Substitutions in a minibinder against a Gigaspora margarita cadherin domain-containing protein

The target is a cadherin domain-containing protein from Gigaspora margarita, possibly a single domain of it.

Target sequence: MPFMAARRRLTNDGVFDCAVYDVEDVPILYTTWEPDPVGPDGTVMSFYVSQTLTEPSTVSTKLFFAFNDPSSGLLIGYTVHPVDENITVIQDTFNVIIPKKIPSTYAVTVMVKDVNAVKHCVSFLRAIRVQDKY

Starting minibinder sequence: MNEEEKKKVEEALEKFIKLVENPDDFFSFLSPEEYKKEYKKKYEEFEKAYEKLFKKNGDDEEDKKELIKLKAKLQKYLILHDDLYEKFLKN

Predicted structure:
């Protein structure tokens, strides 16, 4: 199997590393979301985050939900939630508004940051949803 | 697009990045108020240079794509250093 073909075997969920934020070598953040298919801009996307942290959270720990145009990296919008101090597991639901002017193809990035250090990250692409076959 | 004007936008971006990547290097000789002024100044210098060049070249799709990537890079650093953004720009 050629190496180029292996790189093109990304899953249907469209999960990438968080390279748009120069984030590599961090554990993949575990999350699910609803609704799927997602609604239009201005509606809610509810993320269930269930993540064991590699180090206990601090007063500076935050959870980010960012929406980017994947071709340019342009930030369309983002939401930040503080994380309770001194916990070892995030296990909660976070309601996030899909930003206005969201393009038909966009990347969602979810990351746990402590000040400038990204501790966990996941990104996925909405453009891989195949709802329009009808 | 004019390469000298593009280079000015790129230089403004690099100055902003240097400011936010290692803020402790600046805190040794700048007060928080002085750092806040530098943060706002560097951000505004980028925005002014970017907007001028974007208006001048906004009809060329390839030039527009190049410029948007510079804006996206600024936004990446704003997010990665959101503590500085919250403290010094958002107010």
């Amino acid at each position: 199997m050629p190496f180029m073909a292996a790189r093109r075997r990304l899953t249907n969920d469209g999960v990438f590393d968080c390279a748009v934020y120069d984030v590599e070598d961090v554990p993949i953040l575990y999350t699910t979301w609803e609704p799927d298919p997602v609604g239009p801009d201005g509606t809610v996307m509810s993320f269930y985050v269930s993540q064991t942290l590699t180090e206990p959270s601090t007063v500076s720990t935050k959870l980010f939900f960012a929406f980017n145009d994947p071709s340019s990296g342009l930030l369309i919008g983002y939401t930040v939630h503080p994380v309770d101090e001194n916990i070892t597991v995030i296990q909660d639901t976070f309601n996030v508004i899909i930003p206005k002017k969201i393009p038909s193809t966009y990347a969602v990035t979810v990351m746990v940051k402590d000040v400038n250090a990204v501790k966990h990250c996941v990104s996925f692409l909405r453009a891989i949803r195949v709802q329009d076959k009808y | 697009m004019n390469e000298e004007e593009k280079k000015k936008v790129e230089e403004a971006l690099e100055k902003f990045i240097k400011l936010v990547e290692n803020p402790d290097d600046f805190f040794s000789f700048l007060s928080p108020e002085e750092y806040k002024k530098e943060y706002k100044k560097k951000y505004e210098e980028f925005e002014k240079a970017y907007e001028k060049l974007f208006k001048k070249n906004g009809d060329d799709e390839e030039d527009k794509k190049e410029l948007i990537k510079l804006k996206a890079k600024l936004q990446k650093y704003l997010i990665l250093h959101d503590d500085l953004y919250e403290k010094f720009l958002k107010n």

All structures here are predicted, and the binding outcomes are computed from their interfaces rather than measured.

Can threonine in place of the binder's Asp83 be expected to help it engage the target? No, it is predicted to be highly detrimental, and the starting design remains the reference. Asp83, in the fifth helix, only brushes the target's Val115 and Asn116, yet the variant cannot be placed reliably on the target. Such light contact does not explain the loss.

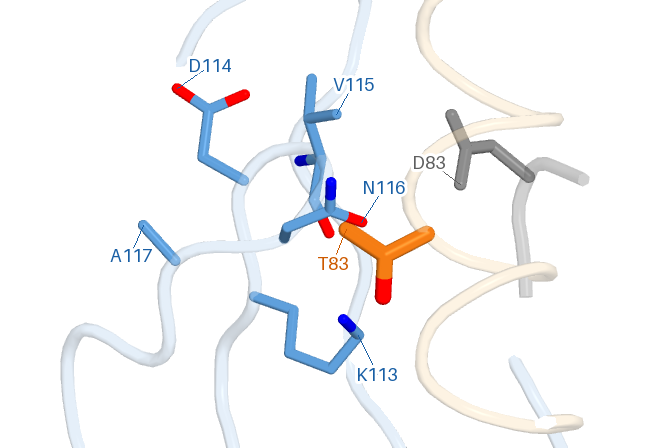
Threonine in place of Asp83, overlaid on the earlier design's pose near target residues Lys113 to Ala117, with the old side chain gray, the new one orange and the target blue. In every panel, a dashed line is a polar contact in that particular model; the discussion ignores those that don't recur across predictions.

Suppose isoleucine were put in place of the binder's Lys69: what would happen to binding? Probably little change, so the reference stands. This lysine in the fourth helix grazes the target's Ser71 and Ser72, and isoleucine grazes only Ser72. A hydrophobic side chain seems to find little to bury itself against here.

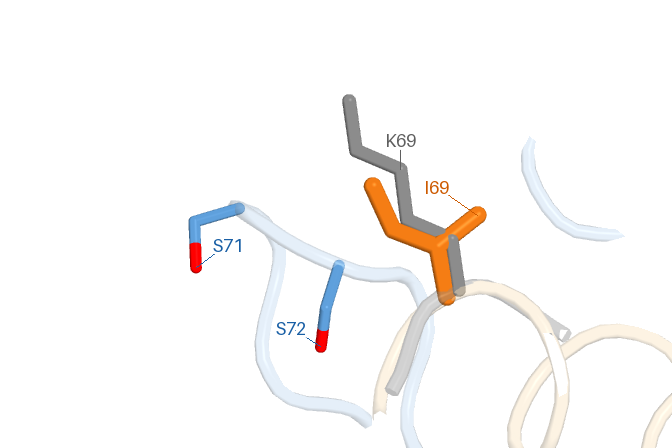
Isoleucine in place of Lys69, beside the target's Ser71 and Ser72.

What effect do phenylalanine in place of the binder's Ile68 and glycine in place of Ala72 have on affinity? Predicted affinity increases, and this variant becomes the reference. In the fourth helix, Ile68 rests on the target's Leu74, whereas Phe68 lies against Ala19 and Val20. Position 72 moves from the target's Gly73 to skim Ala19 through Asp22. The binder's Tyr85 gains contact with target Leu75, while its Gln75 loses a hydrogen bond and its Lys76 a salt bridge. A large ring paired with a minimal residue may let the helix settle differently, but neither substitution can be credited alone.

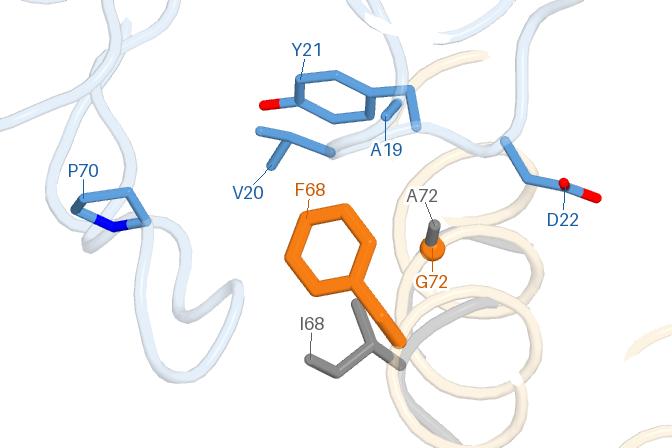
Phenylalanine in place of Ile68 and glycine in place of Ala72 near target residues Ala19 to Asp22, with the old binder overlaid on the new pose.

Is a binder with isoleucine in place of Leu70 and valine in place of Ile79 predicted to bind more strongly or more weakly? Neither; predicted binding stays about the same, and the reference is kept. Position 70 has no lasting contact with the target either way. Val79 preserves isoleucine's packing on the target's Tyr21, Phe64 and Met111 and its backbone hydrogen bond to Lys113, so the smaller side chain appears sufficient.

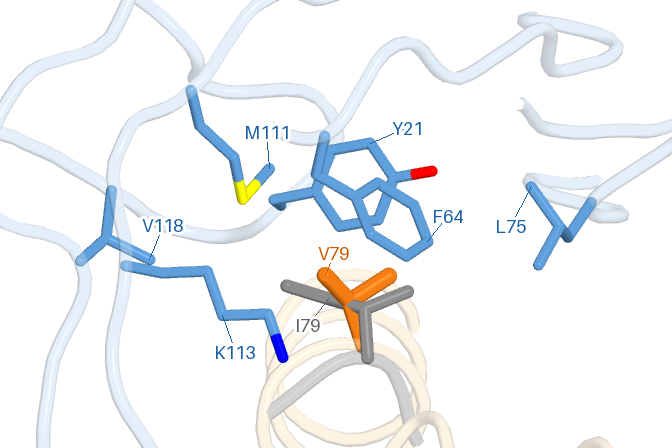
Valine in place of Ile79, among the target's Tyr21, Phe64, Met111 and Lys113.

Is the variant with arginine in place of the binder's Leu80 and phenylalanine in place of Tyr85 predicted to be the better binder? No, it is predicted to be far worse, with no dependable bound arrangement, and is dropped. Leu80 ends the fourth helix against the target's Lys113, Asn116 and Ala117, while Tyr85 leans on target Leu75 and Tyr78. Arginine may be repelled by Lys113, though the loss of the tyrosine hydroxyl could also matter.

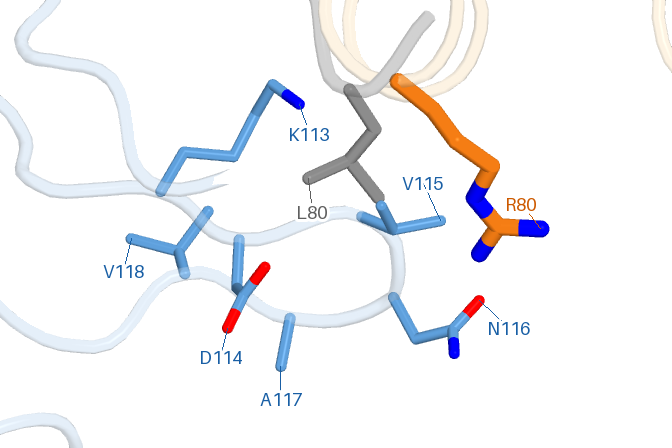
Arginine in place of Leu80, beside target residues Lys113 to Val118.

Can isoleucine in place of the binder's His81 be regarded as beneficial? No, the predicted harm is large, and the reference stays. His81 sits in the loop between the fourth and fifth helices and makes only glancing contact with the target's Val115, yet the variant finds no convincing position. The contacts offer no explanation; perhaps isoleucine suits the turn poorly.

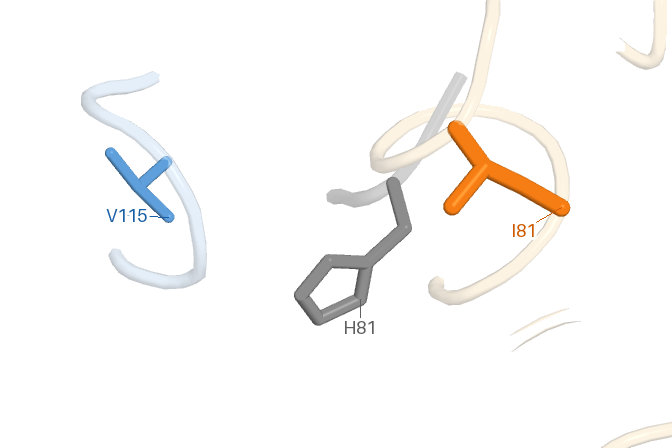
Isoleucine in place of His81, near the target's Val115.

Suppose the binder had proline in place of Gly72 and methionine in place of Asp82: how would binding respond? It would probably weaken greatly, so neither is kept. Gly72 lies close to target residues Ala19 to Asp22, and Asp82 forms salt bridges with the target's Lys62 and Lys113. The variant's docking is uncertain. Proline tends to disrupt helices and methionine cannot pair with lysine, so either could be responsible.

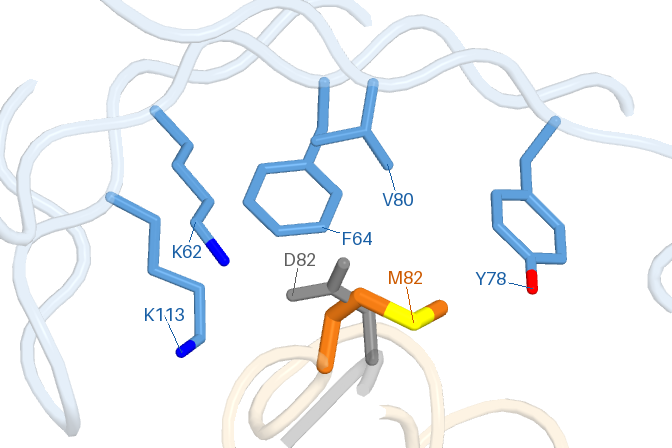
Methionine in place of Asp82, near the target's Lys62, Phe64 and Lys113.

How do tyrosine in place of the binder's Lys73 and histidine in place of Glu86 affect affinity? Predicted affinity decreases sharply, and the reference is unchanged. Lys73 rests against the target's Asp22, and Glu86 hydrogen-bonds to target Tyr78. No trustworthy complex emerges for the variant. A bulky neutral ring may suit the acidic neighbor less well than lysine does, but the two effects cannot be separated.

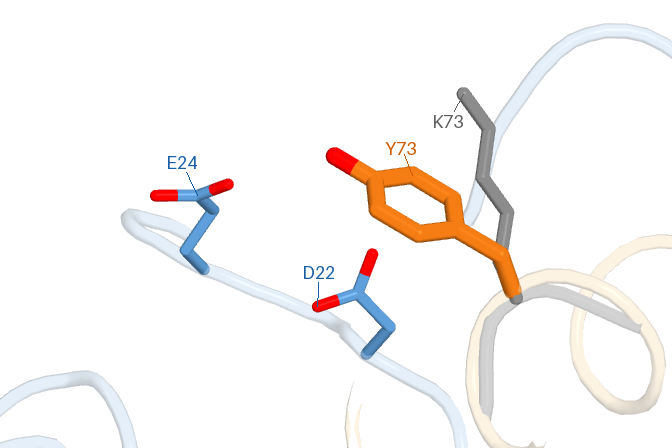
Tyrosine in place of Lys73, overlaid on the earlier design's pose near the target's Asp22 and Glu24.

Is valine in place of the binder's Ile79, on its own, predicted to strengthen or weaken binding? Neither, and the reference keeps isoleucine. Valine again holds the contacts with the target's Tyr21, Phe64 and Met111, adding packing on Lys113, while the binder's Lys76 reaches target Val23. This hydrophobic patch seems to accept either branched side chain.

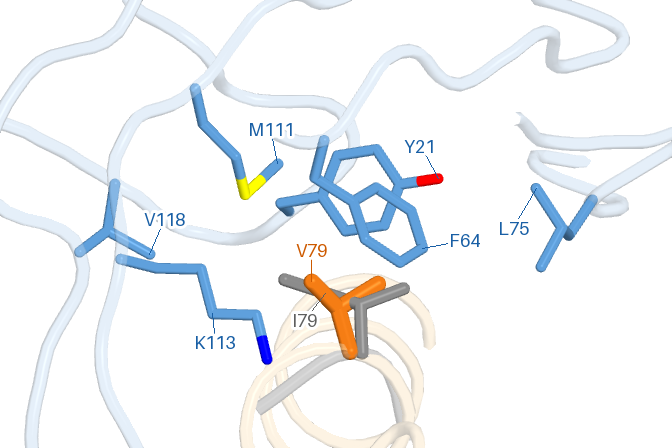
Valine in place of Ile79, facing the target's Tyr21, Phe64, Met111 and Lys113.

Is a variant with glutamine in place of the binder's His81 and valine in place of Glu86 expected to bind better? No, it is predicted to be worse and is set aside. Gln81 brushes the target's Val115 just as histidine does, but Val86 cannot hydrogen-bond to target Tyr78. The binder's Tyr85 also leaves target Leu75, although its Gln75 gains hydrogen bonds to the target backbone. Either the altered turn or the loosened fifth helix might account for the decline.

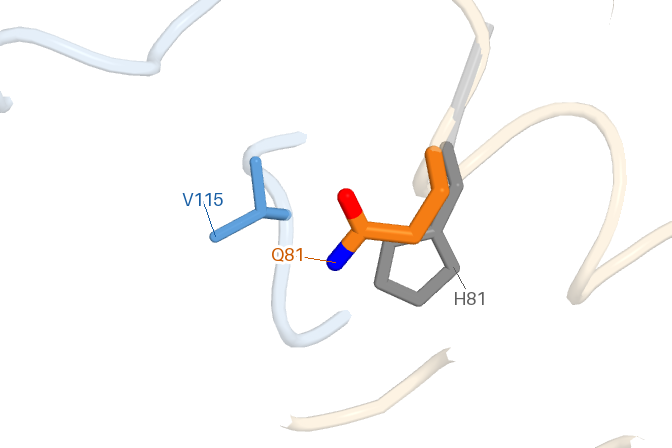
Glutamine in place of His81, near the target's Val115.

Can glutamate in place of the binder's Asp82, with aspartate in place of Glu86, be regarded as beneficial? No, the pair is predicted to be inconsequential and is not adopted. Glu82 retains the salt bridges to the target's Lys62 and Lys113 and reaches Phe64, Tyr78 and Val80. The shorter Asp86 loses the hydrogen bond to target Tyr78. That bond may be dispensable, or the added packing may offset its loss.

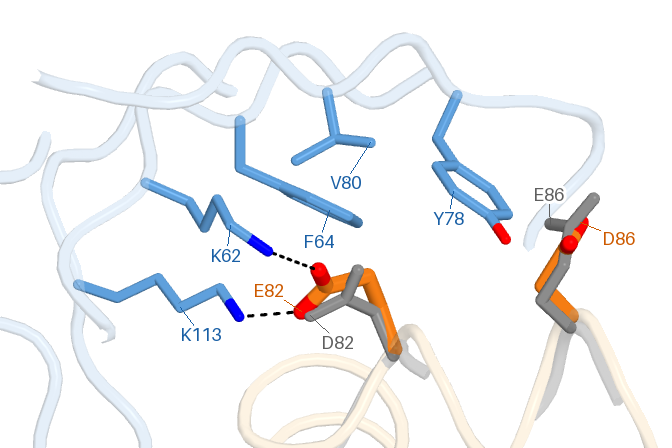
Glutamate in place of Asp82 and aspartate in place of Glu86, with the target's Lys62, Tyr78 and Lys113.

Suppose leucine were introduced in place of the binder's Lys71: what would happen to binding? It would likely improve, and this variant becomes the reference. From the fourth helix, lysine lies against the target's Gly73, while leucine covers Leu74 as well. The binder's Gln75 also gains packing on target Leu74 and a hydrogen bond to the Leu75 backbone, though Tyr85 loses its contact with that residue. A nonpolar side chain plausibly fits this hydrophobic loop better than a charged one.

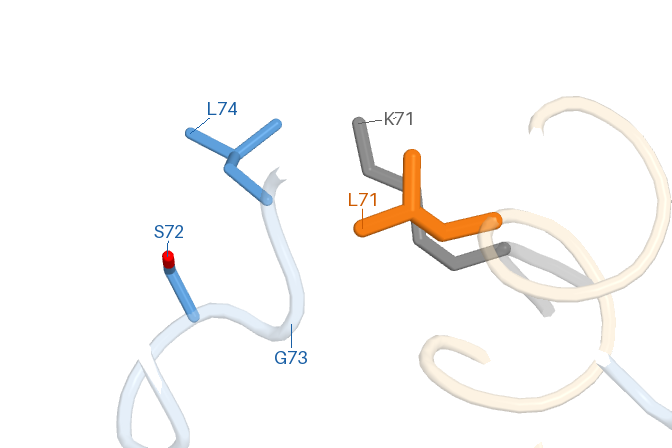
Leucine in place of Lys71, beside the target's Ser72, Gly73 and Leu74.

What do leucine in place of the binder's Ile79 and glutamine in place of Glu86 do to affinity? There is no discernible predicted effect, so the reference holds. Leu79 stays on the target's Tyr21 and Phe64 but trades Met111 and Lys113 for Tyr78, and Gln86 keeps the hydrogen bond to Tyr78. The binder's Asp82 loses its salt bridge to target Lys113, suggesting that it need not pair with both lysines.

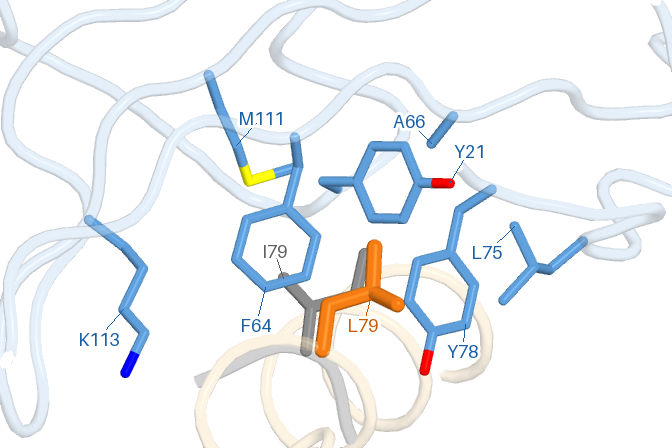
Leucine in place of Ile79, among the target's Tyr21, Phe64, Tyr78 and Met111.

Are asparagine in place of the binder's Asp82 and asparagine in place of Lys90 predicted to strengthen or weaken binding? They are predicted to weaken it, and are left behind. Asn82 still touches the target's Phe64, but the salt bridges to Lys62 and Lys113 give way to a hydrogen bond with Lys113. Near the binder's C-terminus, position 90 loses only a faint contact with target Tyr78. The missing negative charge is the likelier cause, though it is not tested alone.

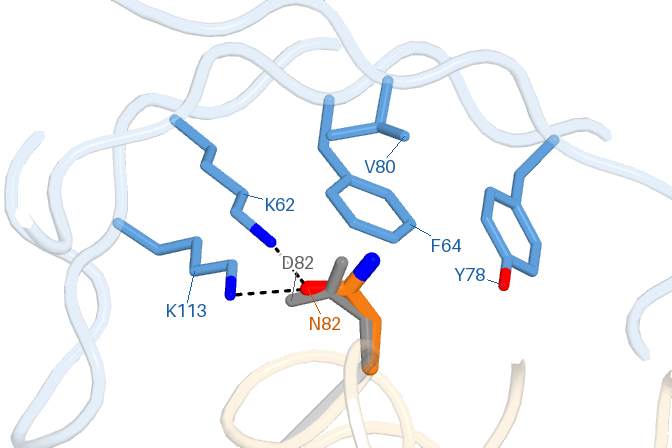
Asparagine in place of Asp82, near the target's Lys62, Phe64 and Lys113.

Is the variant with valine in place of the binder's Ile79 and phenylalanine in place of Leu80 predicted to be the better binder? Yes, it is predicted better and becomes the reference. Val79 stays on the target's Tyr21 and Phe64, exchanging Met111 for Tyr78. Phe80 keeps leucine's packing on target Lys113, Asn116 and Ala117 and spreads onto Val115 and Val118. The binder's Glu47 and Tyr50, in the third helix, now meet target Leu74, while its Lys69 and Lys73 part from target Asp22. Since valine alone makes little difference in an earlier reference, the broad ring probably drives the gain, although the two may cooperate.

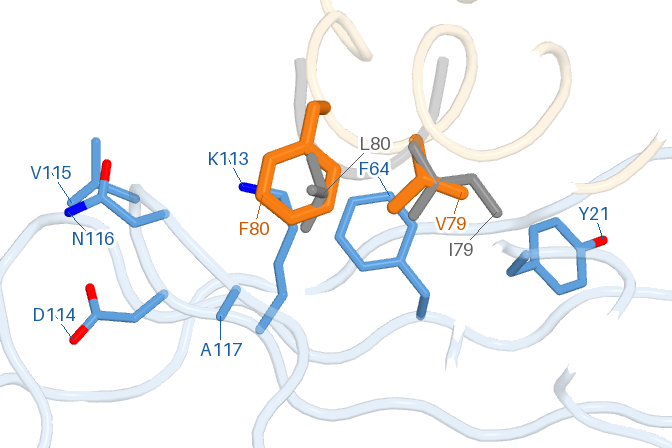
Phenylalanine in place of Leu80 and valine in place of Ile79, with the target's Tyr21, Phe64 and Lys113 to Ala117.

Can asparagine in place of the binder's Gln75, with isoleucine in place of Leu78, be expected to help? No, the pair is predicted to be detrimental and is not carried forward. Gln75 hydrogen-bonds to the target backbone at Val20, Gly73 and Leu75. Asparagine loses the Leu75 bond and the packing on Leu74 and Leu75. Ile78 keeps its backbone bond to target Tyr78 and adds contact with Leu75, while the binder's Lys76 loses its salt bridge to target Asp22. Asparagine's shorter reach is a plausible cause, but isoleucine may contribute.

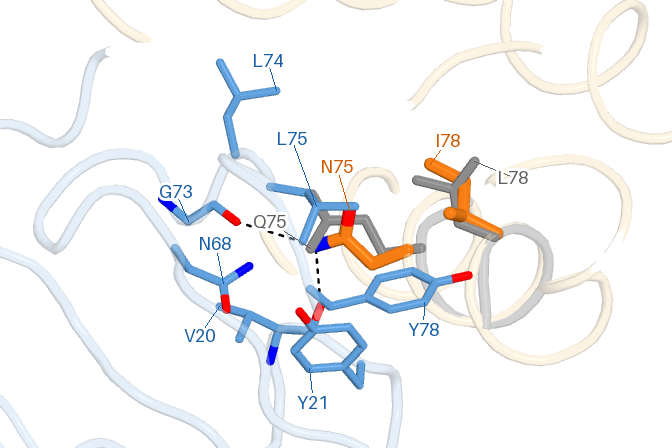
Asparagine in place of Gln75 and isoleucine in place of Leu78, near the target's Val20, Gly73, Leu75 and Tyr78.

Suppose glutamine stood in place of the binder's Glu47: how would binding change? Probably very little, and the reference is retained. Glutamate rests on the target's Leu74, which glutamine only grazes, and the binder's Val79 loses contact with target Tyr78. With no salt bridge at stake, the charge appears unimportant.

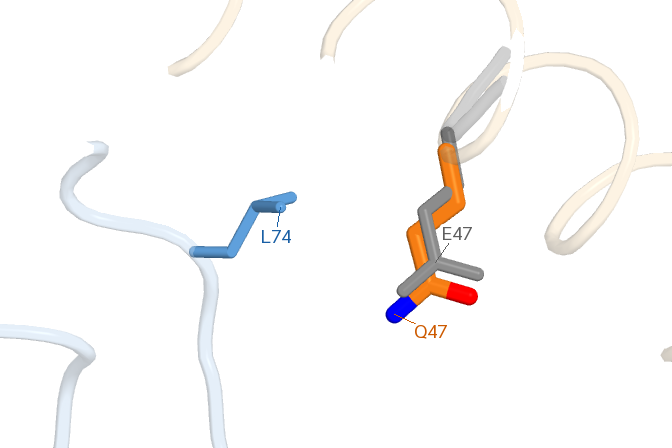
Glutamine in place of Glu47, beside the target's Leu74.

The best design overall carries Phe68, Leu71, Gly72, Val79 and Phe80. It is predicted to bind far better than the starting design, with a confidently modelled interface.

Final sequence: MNEEEKKKVEEALEKFIKLVENPDDFFSFLSPEEYKKEYKKKYEEFEKAYEKLFKKNGDDEEDKKELFKLLGKLQKYLVFHDDLYEKFLKN

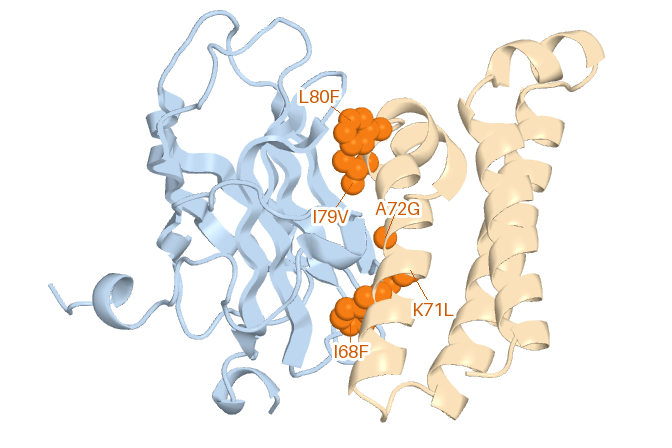
The whole final complex, with the target pale blue, the binder pale orange and the side chains that differ from the start as orange spheres.

The predictions favor a binder whose fourth helix presents hydrophobic side chains to this target. Phenylalanine at 68, paired with glycine at 72, covers the target's Phe16, Asp17 and Val20. Leucine at 71 meets target Gly73 and Leu74, with the third helix supporting the same loop. Valine, isoleucine or leucine at 79 suits target Tyr21 and Phe64, and phenylalanine at 80 spans the target's Lys113 and Val115 to Val118. Among polar residues, the predictions favor glutamine at binder position 75 to reach the target backbone and an acidic side chain at 82 to pair with target Lys62.

They disfavor threonine at binder position 83 and isoleucine at 81, however slight the contacts there. Proline at 72, tyrosine at 73, asparagine at 75, arginine at 80, a neutral residue at 82, and histidine or valine at 86 also seem best avoided, though each is seen only alongside another substitution.